Interviewer: The target's only tryptophan sits in a helix near its N-terminus, at the site the binder covers. The protein is ATP synthase subunit delta from Flavobacteriales, or possibly one domain of it.

The target sequence is: MAHYWVAKRYAKGLMDFLESSPEKEDIVMKEIKQLGELLREKEDLRNFFNSPVLEHRKMTAIMNEVFKDFTEETRNFLSLIIKQGRSRAIESIASEVMKLYRKKHKIEKATITSAYPLDDNQINAIIEKAKAGLPMGTTVEVTNRVNPDLIGGFVLRLADTQVDASLKTKLENIKKEFETKQHFIPKI

The 89-residue starting minibinder is: QDDEEDDEDESEIERQLRKAIRPADEDDDDDYEREARRRGKDGRPMSEAELLRIAESALRFIFPEKSPKMERRLEKLLRIVRELMEDEQ

Predicted complex (target, then binder):
Amino acid sequence: MAHYWVAKRYAKGLMDFLESSPEKEDIVMKEIKQLGELLREKEDLRNFFNSPVLEHRKMTAIMNEVFKDFTEETRNFLSLIIKQGRSRAIESIASEVMKLYRKKHKIEKATITSAYPLDDNQINAIIEKAKAGLPMGTTVEVTNRVNPDLIGGFVLRLADTQVDASLKTKLENIKKEFETKQHFIPKI
Amino acid sequence: QDDEEDDEDESEIERQLRKAIRPADEDDDDDYEREARRRGKDGRPMSEAELLRIAESALRFIFPEKSPKMERRLEKLLRIVRELMEDEQ
Repeated sequence: MAHYWVAKRYAKGLMDFLESSPEKEDIVMKEIKQLGELLREKEDLRNFFNSPVLEHRKMTAIMNEVFKDFTEETRNFLSLIIKQGRSRAIESIASEVMKLYRKKHKIEKATITSAYPLDDNQINAIIEKAKAGLPMGTTVEVTNRVNPDLIGGFVLRLADTQVDASLKTKLENIKKEFETKQHFIPKI
Repeated sequence: QDDEEDDEDESEIERQLRKAIRPADEDDDDDYEREARRRGKDGRPMSEAELLRIAESALRFIFPEKSPKMERRLEKLLRIVRELMEDEQ
């Protein structure tokens, strides 16, 4: 989209910089993630960074005070984006940074949608079995969501794959089998 | 209280970041620049009150509880916004 190449270029730059300062990586990633959440939640802040008429110096001064508790690394990164006229892409840049970070550390996101809340043992069992198909050293970030419409079981989404082990789907398949086999079975 | 010197006061961190972010190739930012042209500069200037409200909203997201630290940050923001608006004179 309009910010695609801008986001890739700046995100790669931050990740490359952090290779030279690896002790800062975790805290900077936490701050970038928080920034992305803030921008998603606060339309006024999005409008602030998107303003076509706010001078870069004013935007930088206010940003530095708002994020004063952030590390110098993160504040300097944001300041540079503003100085180079790319403030409209800050949300896209934050998203791309998190994507590169997860890829670098072999972190795959997994969503388990289940009919009822799962305990940690059940979640861990599902994830350990699913990890067998992933490259060695991969870690998985798990989100469990509850959807009673599944009736029972779960649906797992991991990387590009989906495993549907829900009772809802099993019942629908059984229903389809009866409808299909009824057409093949002669009536007496 | 540091005086701002745009060209000569670049921190070591900012210098390293600038080196790590490669320059745009000819076509890299075409979509971004096209979007910027469509928007133009026809937005109205933001007032002191609008800037303060936006900054306060962001601070309250970060510091959801009222505290003396929050109040000090808001007072500092007011001074910064006031100084920036005076520079337009």

How should we read the comparisons?

Designer: Every structure, gain, loss and tie here is computed rather than measured. Each variant edits the best binder so far, the incumbent, and is compared with it.

Interviewer: Take Ile21Ala. This binder loop residue rests against the target's Tyr10, Gly13 and Phe77.

Designer: It is predicted to be strongly deleterious, so the starting design stays. No reliable bound arrangement emerges. Alanine is probably too short to fill that hydrophobic patch.

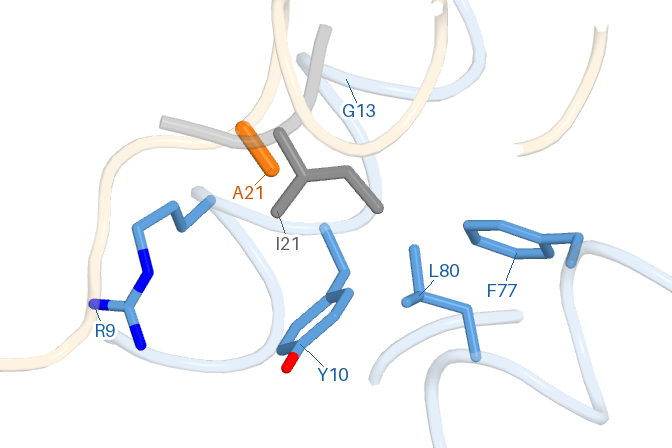
Ile21Ala by target Tyr10, Gly13 and Phe77, with the old side chain gray, the new one orange and target residues blue. Throughout, dashed lines are the polar contacts of just the one model drawn; only those that persist from model to model count as bonds in the text.

Interviewer: What about Gly40Ala, in binder helix 3, where glycine only grazes target Pro52?

Designer: That is computed to be favorable and becomes the incumbent. Alanine also just brushes Pro52, and two contacts elsewhere disappear, so the interface doesn't explain the gain. Alanine may steady the helix.

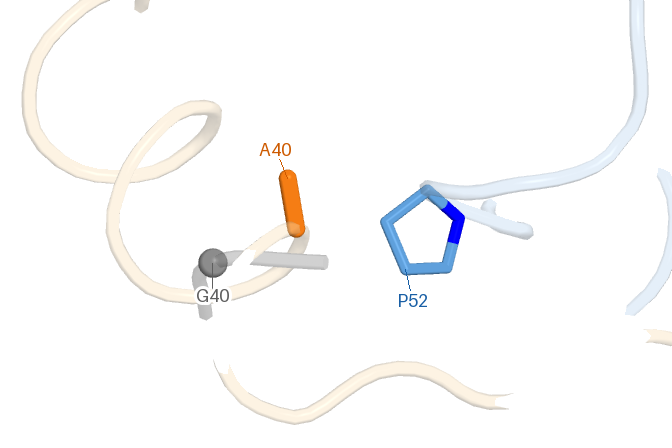
Gly40Ala near target Pro52.

Interviewer: And Ile21Gly + Glu33Ala? The isoleucine meets target Tyr10 and Gly13, while the glutamate forms a salt bridge with target Arg86.

Designer: This variant is far less likely to bind, by the model, which finds no convincing placement for it. Losing the hydrophobic side chain could suffice, given Ile21Ala, but the salt bridge's share is unknown.

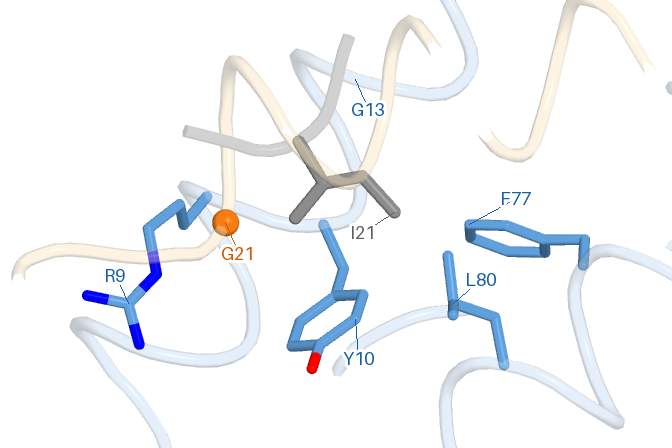
Ile21Gly by target Tyr10, Gly13 and Phe77.

Interviewer: In Glu35Thr + Ile62Asn, the glutamate pairs with target Arg88, and the isoleucine, in helix 4, touches target Val66 and Phe67.

Designer: The pair is predicted to weaken binding greatly. Thr35 still touches Arg88 but cannot form a salt bridge, and Asn62 makes no lasting contact. A polar amide probably suits that greasy surface poorly, though either edit could be responsible.

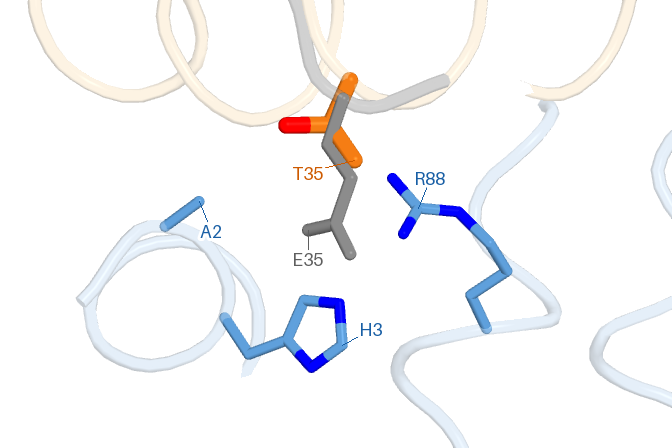
Glu35Thr by target His3 and Arg88.

Interviewer: Consider Glu14Leu + Ala40Trp + Gly43Asp. Glu14 bridges to target Lys83. The other two skim target Pro52, and Gly43 also skims Val53.

Designer: Together they are computed to be unfavorable. Leu14 lies against target Leu80, Trp40 reaches Ser51 and Pro52, and Asp43 hardly meets Val53. The new packing may not repay the lost salt bridges, to Lys83 and from binder Glu35 to Arg88.

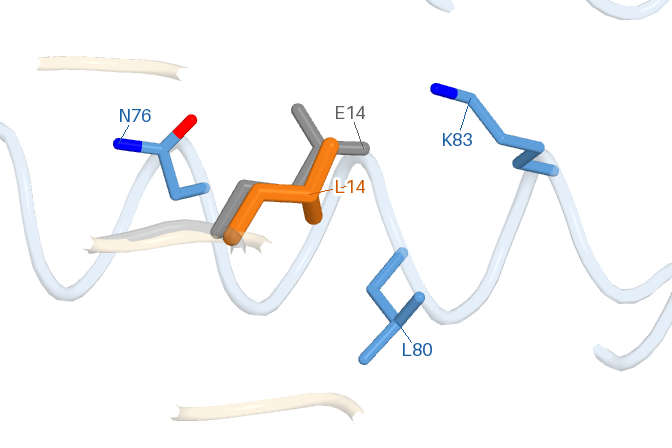
Glu14Leu by target Asn76, Leu80 and Lys83.

Interviewer: How does Gln16Phe + Ala40Ile fare? Gln16 leans on target Phe17, and Ala40 remains at the edge of Pro52.

Designer: The model makes it much less likely to bind and gives no trustworthy complex, so contacts offer no explanation. Phenylalanine might crowd the interface, or branched isoleucine might disturb its helix.

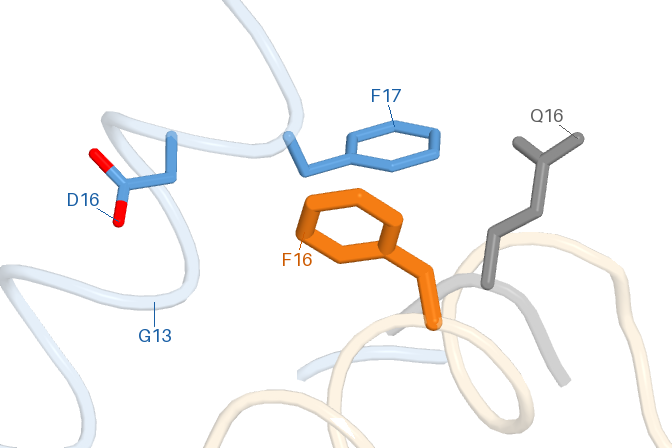
Gln16Phe by target Gly13, Asp16 and Phe17.

Interviewer: Then Met46Phe + Phe61Trp. The loop methionine touches target Ser51, and the phenylalanine lies on target Leu38, Glu41 and Lys42.

Designer: These edits are predicted to strengthen binding, and both carry forward. Phe46 adds target Phe48 and Leu54, Trp61 adds Gln34 and Glu37, and binder Ser57 gains a hydrogen bond to Lys42. Larger aromatic surfaces plausibly cover both patches better, but the credit can't be divided.

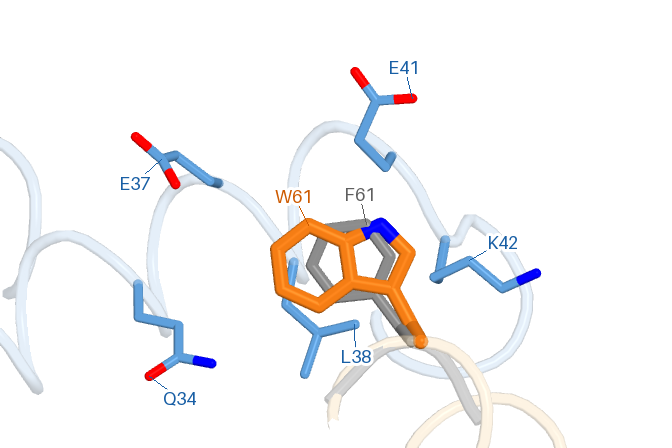
Phe61Trp by target Gln34, Glu37, Leu38, Glu41 and Lys42.

Interviewer: What of Glu4Pro + Ile62Leu + Ile80Leu? Glu4 has no stable partner, Ile62 touches target Phe67, and Ile80, in helix 5, touches target Glu65.

Designer: The set is predicted to be beneficial and becomes the incumbent. Pro4 stays unengaged, Leu62 reaches target Gln34, Val66, Phe67 and Phe70, and Leu80 adds Ala61. Binder Trp61 now hydrogen-bonds to Glu41. Leucine's shape may fit these surfaces better, though no edit is isolated.

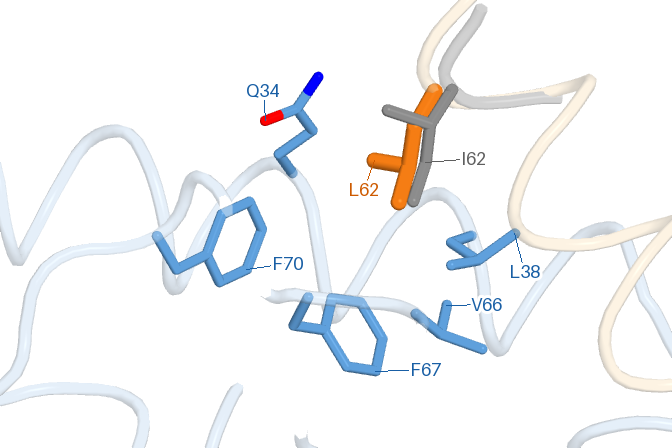
Ile62Leu by target Gln34, Val66, Phe67 and Phe70.

Interviewer: In Ile13Lys + Ile21Met + Pro23Gln, Ile13 contacts target Phe17, Glu72, Glu73 and Asn76. Ile21 sits on Tyr10 and Phe77, and Pro23 grazes Arg9.

Designer: Binding is predicted to weaken. Lys13 trades its packing for a salt bridge to Glu73 and approaches the like-charged target Lys24. Met21 keeps both aromatic partners and adds target Leu80, while Gln23 holds nothing steadily. Polar links to Asn76, Lys83 and Arg9 vanish, which may outweigh the additions.

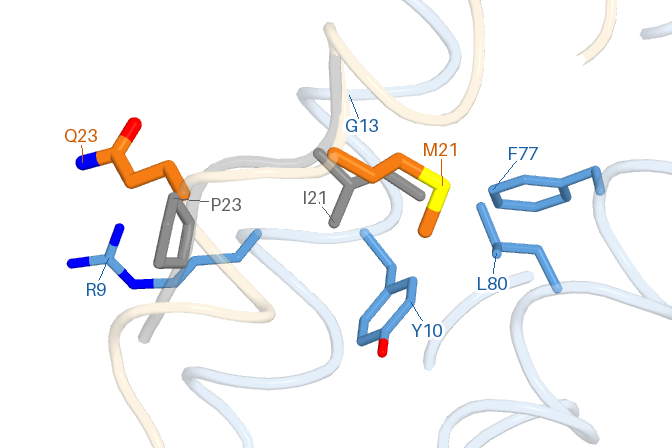
Ile21Met and Pro23Gln by target Arg9, Tyr10 and Phe77.

Interviewer: And Arg18Leu + Arg39Leu? Arg18 rests on target Leu80. Arg39 touches target Pro52, close to the positive Arg88.

Designer: The prediction is neutral, so the incumbent stays. Leu18 keeps the Leu80 contact, and Leu39 lies against Arg88. Removing the apparent repulsion brings no net benefit in this pairing.

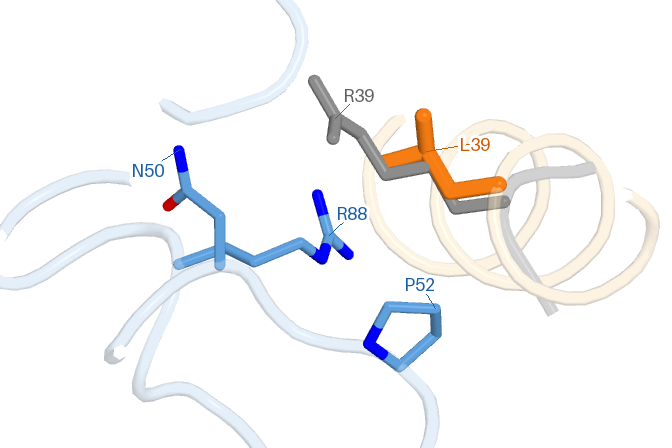
Arg39Leu by target Pro52 and Arg88.

Interviewer: Take Asp2Thr + Ile13Gln + Arg39Leu. Asp2 has no regular contact, Ile13 sits among target Phe17, Glu72, Glu73 and Asn76, and Arg39 lies by Pro52 and Arg88.

Designer: By the model, it is about as likely to bind, and isn't kept. Thr2 remains free, and Leu39 touches Pro52 and Arg88. Gln13 retains most of the packing and hydrogen-bonds to Glu73 and Asn76, suggesting this partly polar patch accepts an uncharged polar residue.

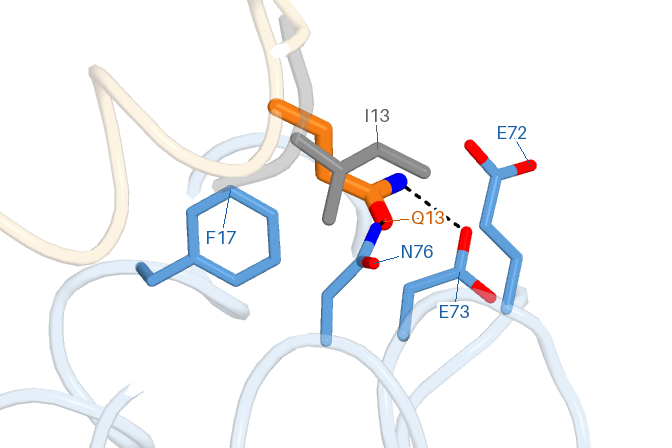
Ile13Gln by target Phe17, Glu72, Glu73 and Asn76.

Interviewer: What about Glu26Ser, at a loop position without a consistent target partner?

Designer: It is computed to be neutral, leaving the incumbent in place. Serine finds no partner either, which probably explains the indifference.

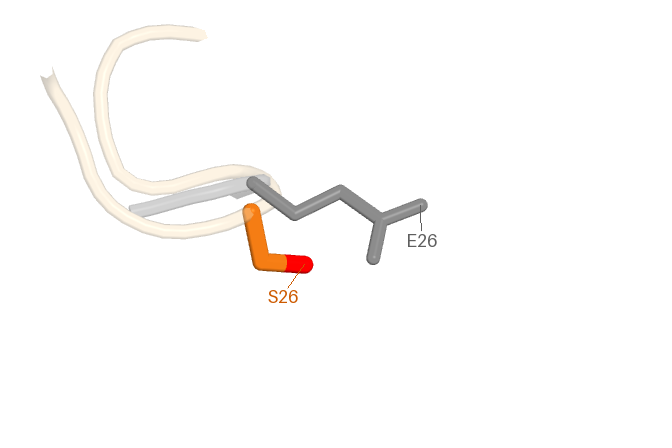
Glu26Ser, with no target residue close enough to draw.

Interviewer: In Trp61Val + Leu80Phe, the tryptophan spans target Gln34, Glu37, Leu38, Glu41 and Lys42, hydrogen-bonding to Glu41. The leucine touches target Ala61 and Glu65.

Designer: That combination is predicted to be deleterious. Val61 keeps only Leu38 and Lys42, and the hydrogen bonds to Glu41 and Lys42 go. Phe80 retains both partners, so the smaller side chain at 61 is the likelier cause.

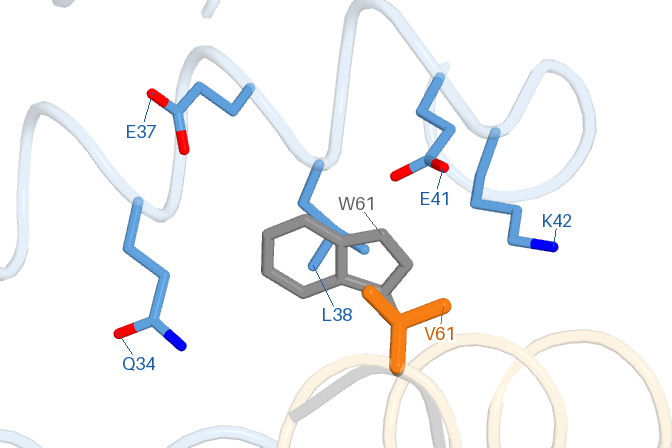
Trp61Val by target Gln34, Glu37, Leu38, Glu41 and Lys42.

Interviewer: How does Ile21Ala do in the present incumbent, where the isoleucine contacts target Tyr10 and Phe77?

Designer: It is computed to be highly unfavorable. Ala21 touches Tyr10 and makes a backbone hydrogen bond to Arg9, but loses Phe77. Binder Leu17, Asp31 and Tyr32 also shed contacts, suggesting that bulk here anchors the surrounding stretch.

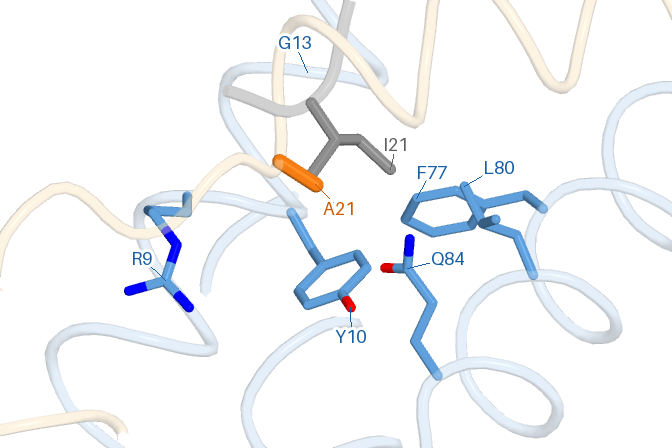
Ile21Ala by target Arg9, Tyr10 and Phe77.

Interviewer: And Gln16Glu + Arg44Phe + Leu80Lys? Gln16 touches target Phe17, Arg44 skims Val53, and Leu80 meets Ala61 and Glu65.

Designer: This variant is less likely to bind, by the model. Glu16 and Phe44 keep the old contacts, while Lys80 loses Ala61 and touches Glu65 without a salt bridge. Binder Trp61 and Lys69 lose their links to target Glu41 and Asp69. Lysine may unsettle the packing, but all three edits are suspects.

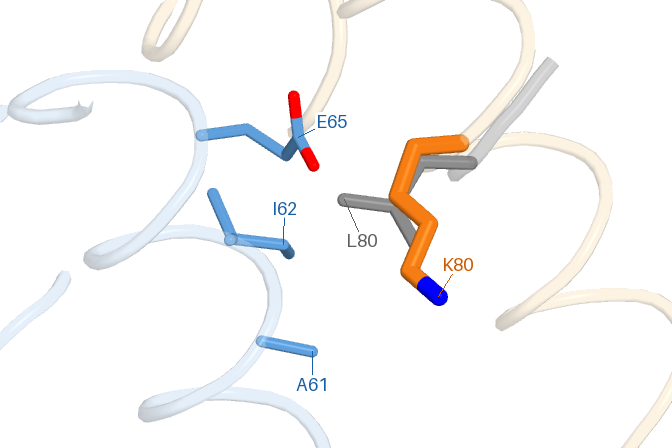
Leu80Lys by target Ala61, Ile62 and Glu65.

Interviewer: Which design comes out best overall?

Designer: The one carrying Glu4Pro + Gly40Ala + Met46Phe + Phe61Trp + Ile62Leu + Ile80Leu. It is far more likely to bind than the start, by the model, and its interface is confidently predicted.

Its sequence is: QDDPEDDEDESEIERQLRKAIRPADEDDDDDYEREARRRAKDGRPFSEAELLRIAESALRWLFPEKSPKMERRLEKLLRLVRELMEDEQ

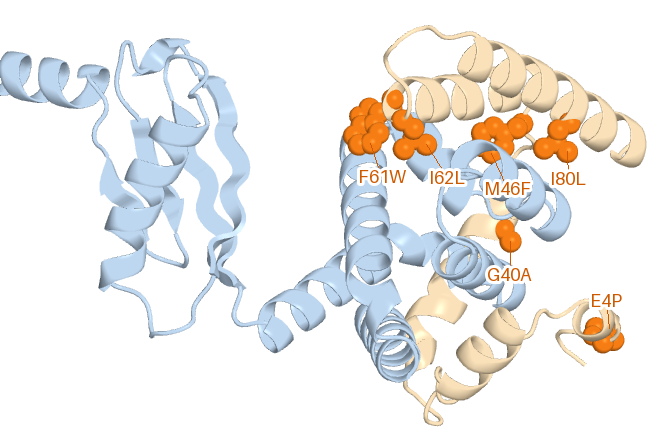
The final complex, with the target pale blue, the binder pale orange and side chains that differ from the start as orange spheres.

Interviewer: So what does this target want from a binder?

Designer: The predictions most clearly favor a bulky hydrophobic residue, isoleucine, at binder position 21 against target Tyr10 and Phe77. On the evidence of grouped edits, they also favor tryptophan at 61 across target Leu38 and Glu41, leucine at 62 against Val66, Phe67 and Phe70, phenylalanine at 46 beside Phe48, and leucine at 80 by Ala61. Alanine is preferred at 40, and salt bridges from binder Glu14 and Glu33 to target Lys83 and Arg86 appear worth keeping.

Above all, the predictions argue against shrinking position 21. More tentatively, they disfavor a small residue at 61, a polar one at 62, bulk at 40, and lysine at 13 or 80.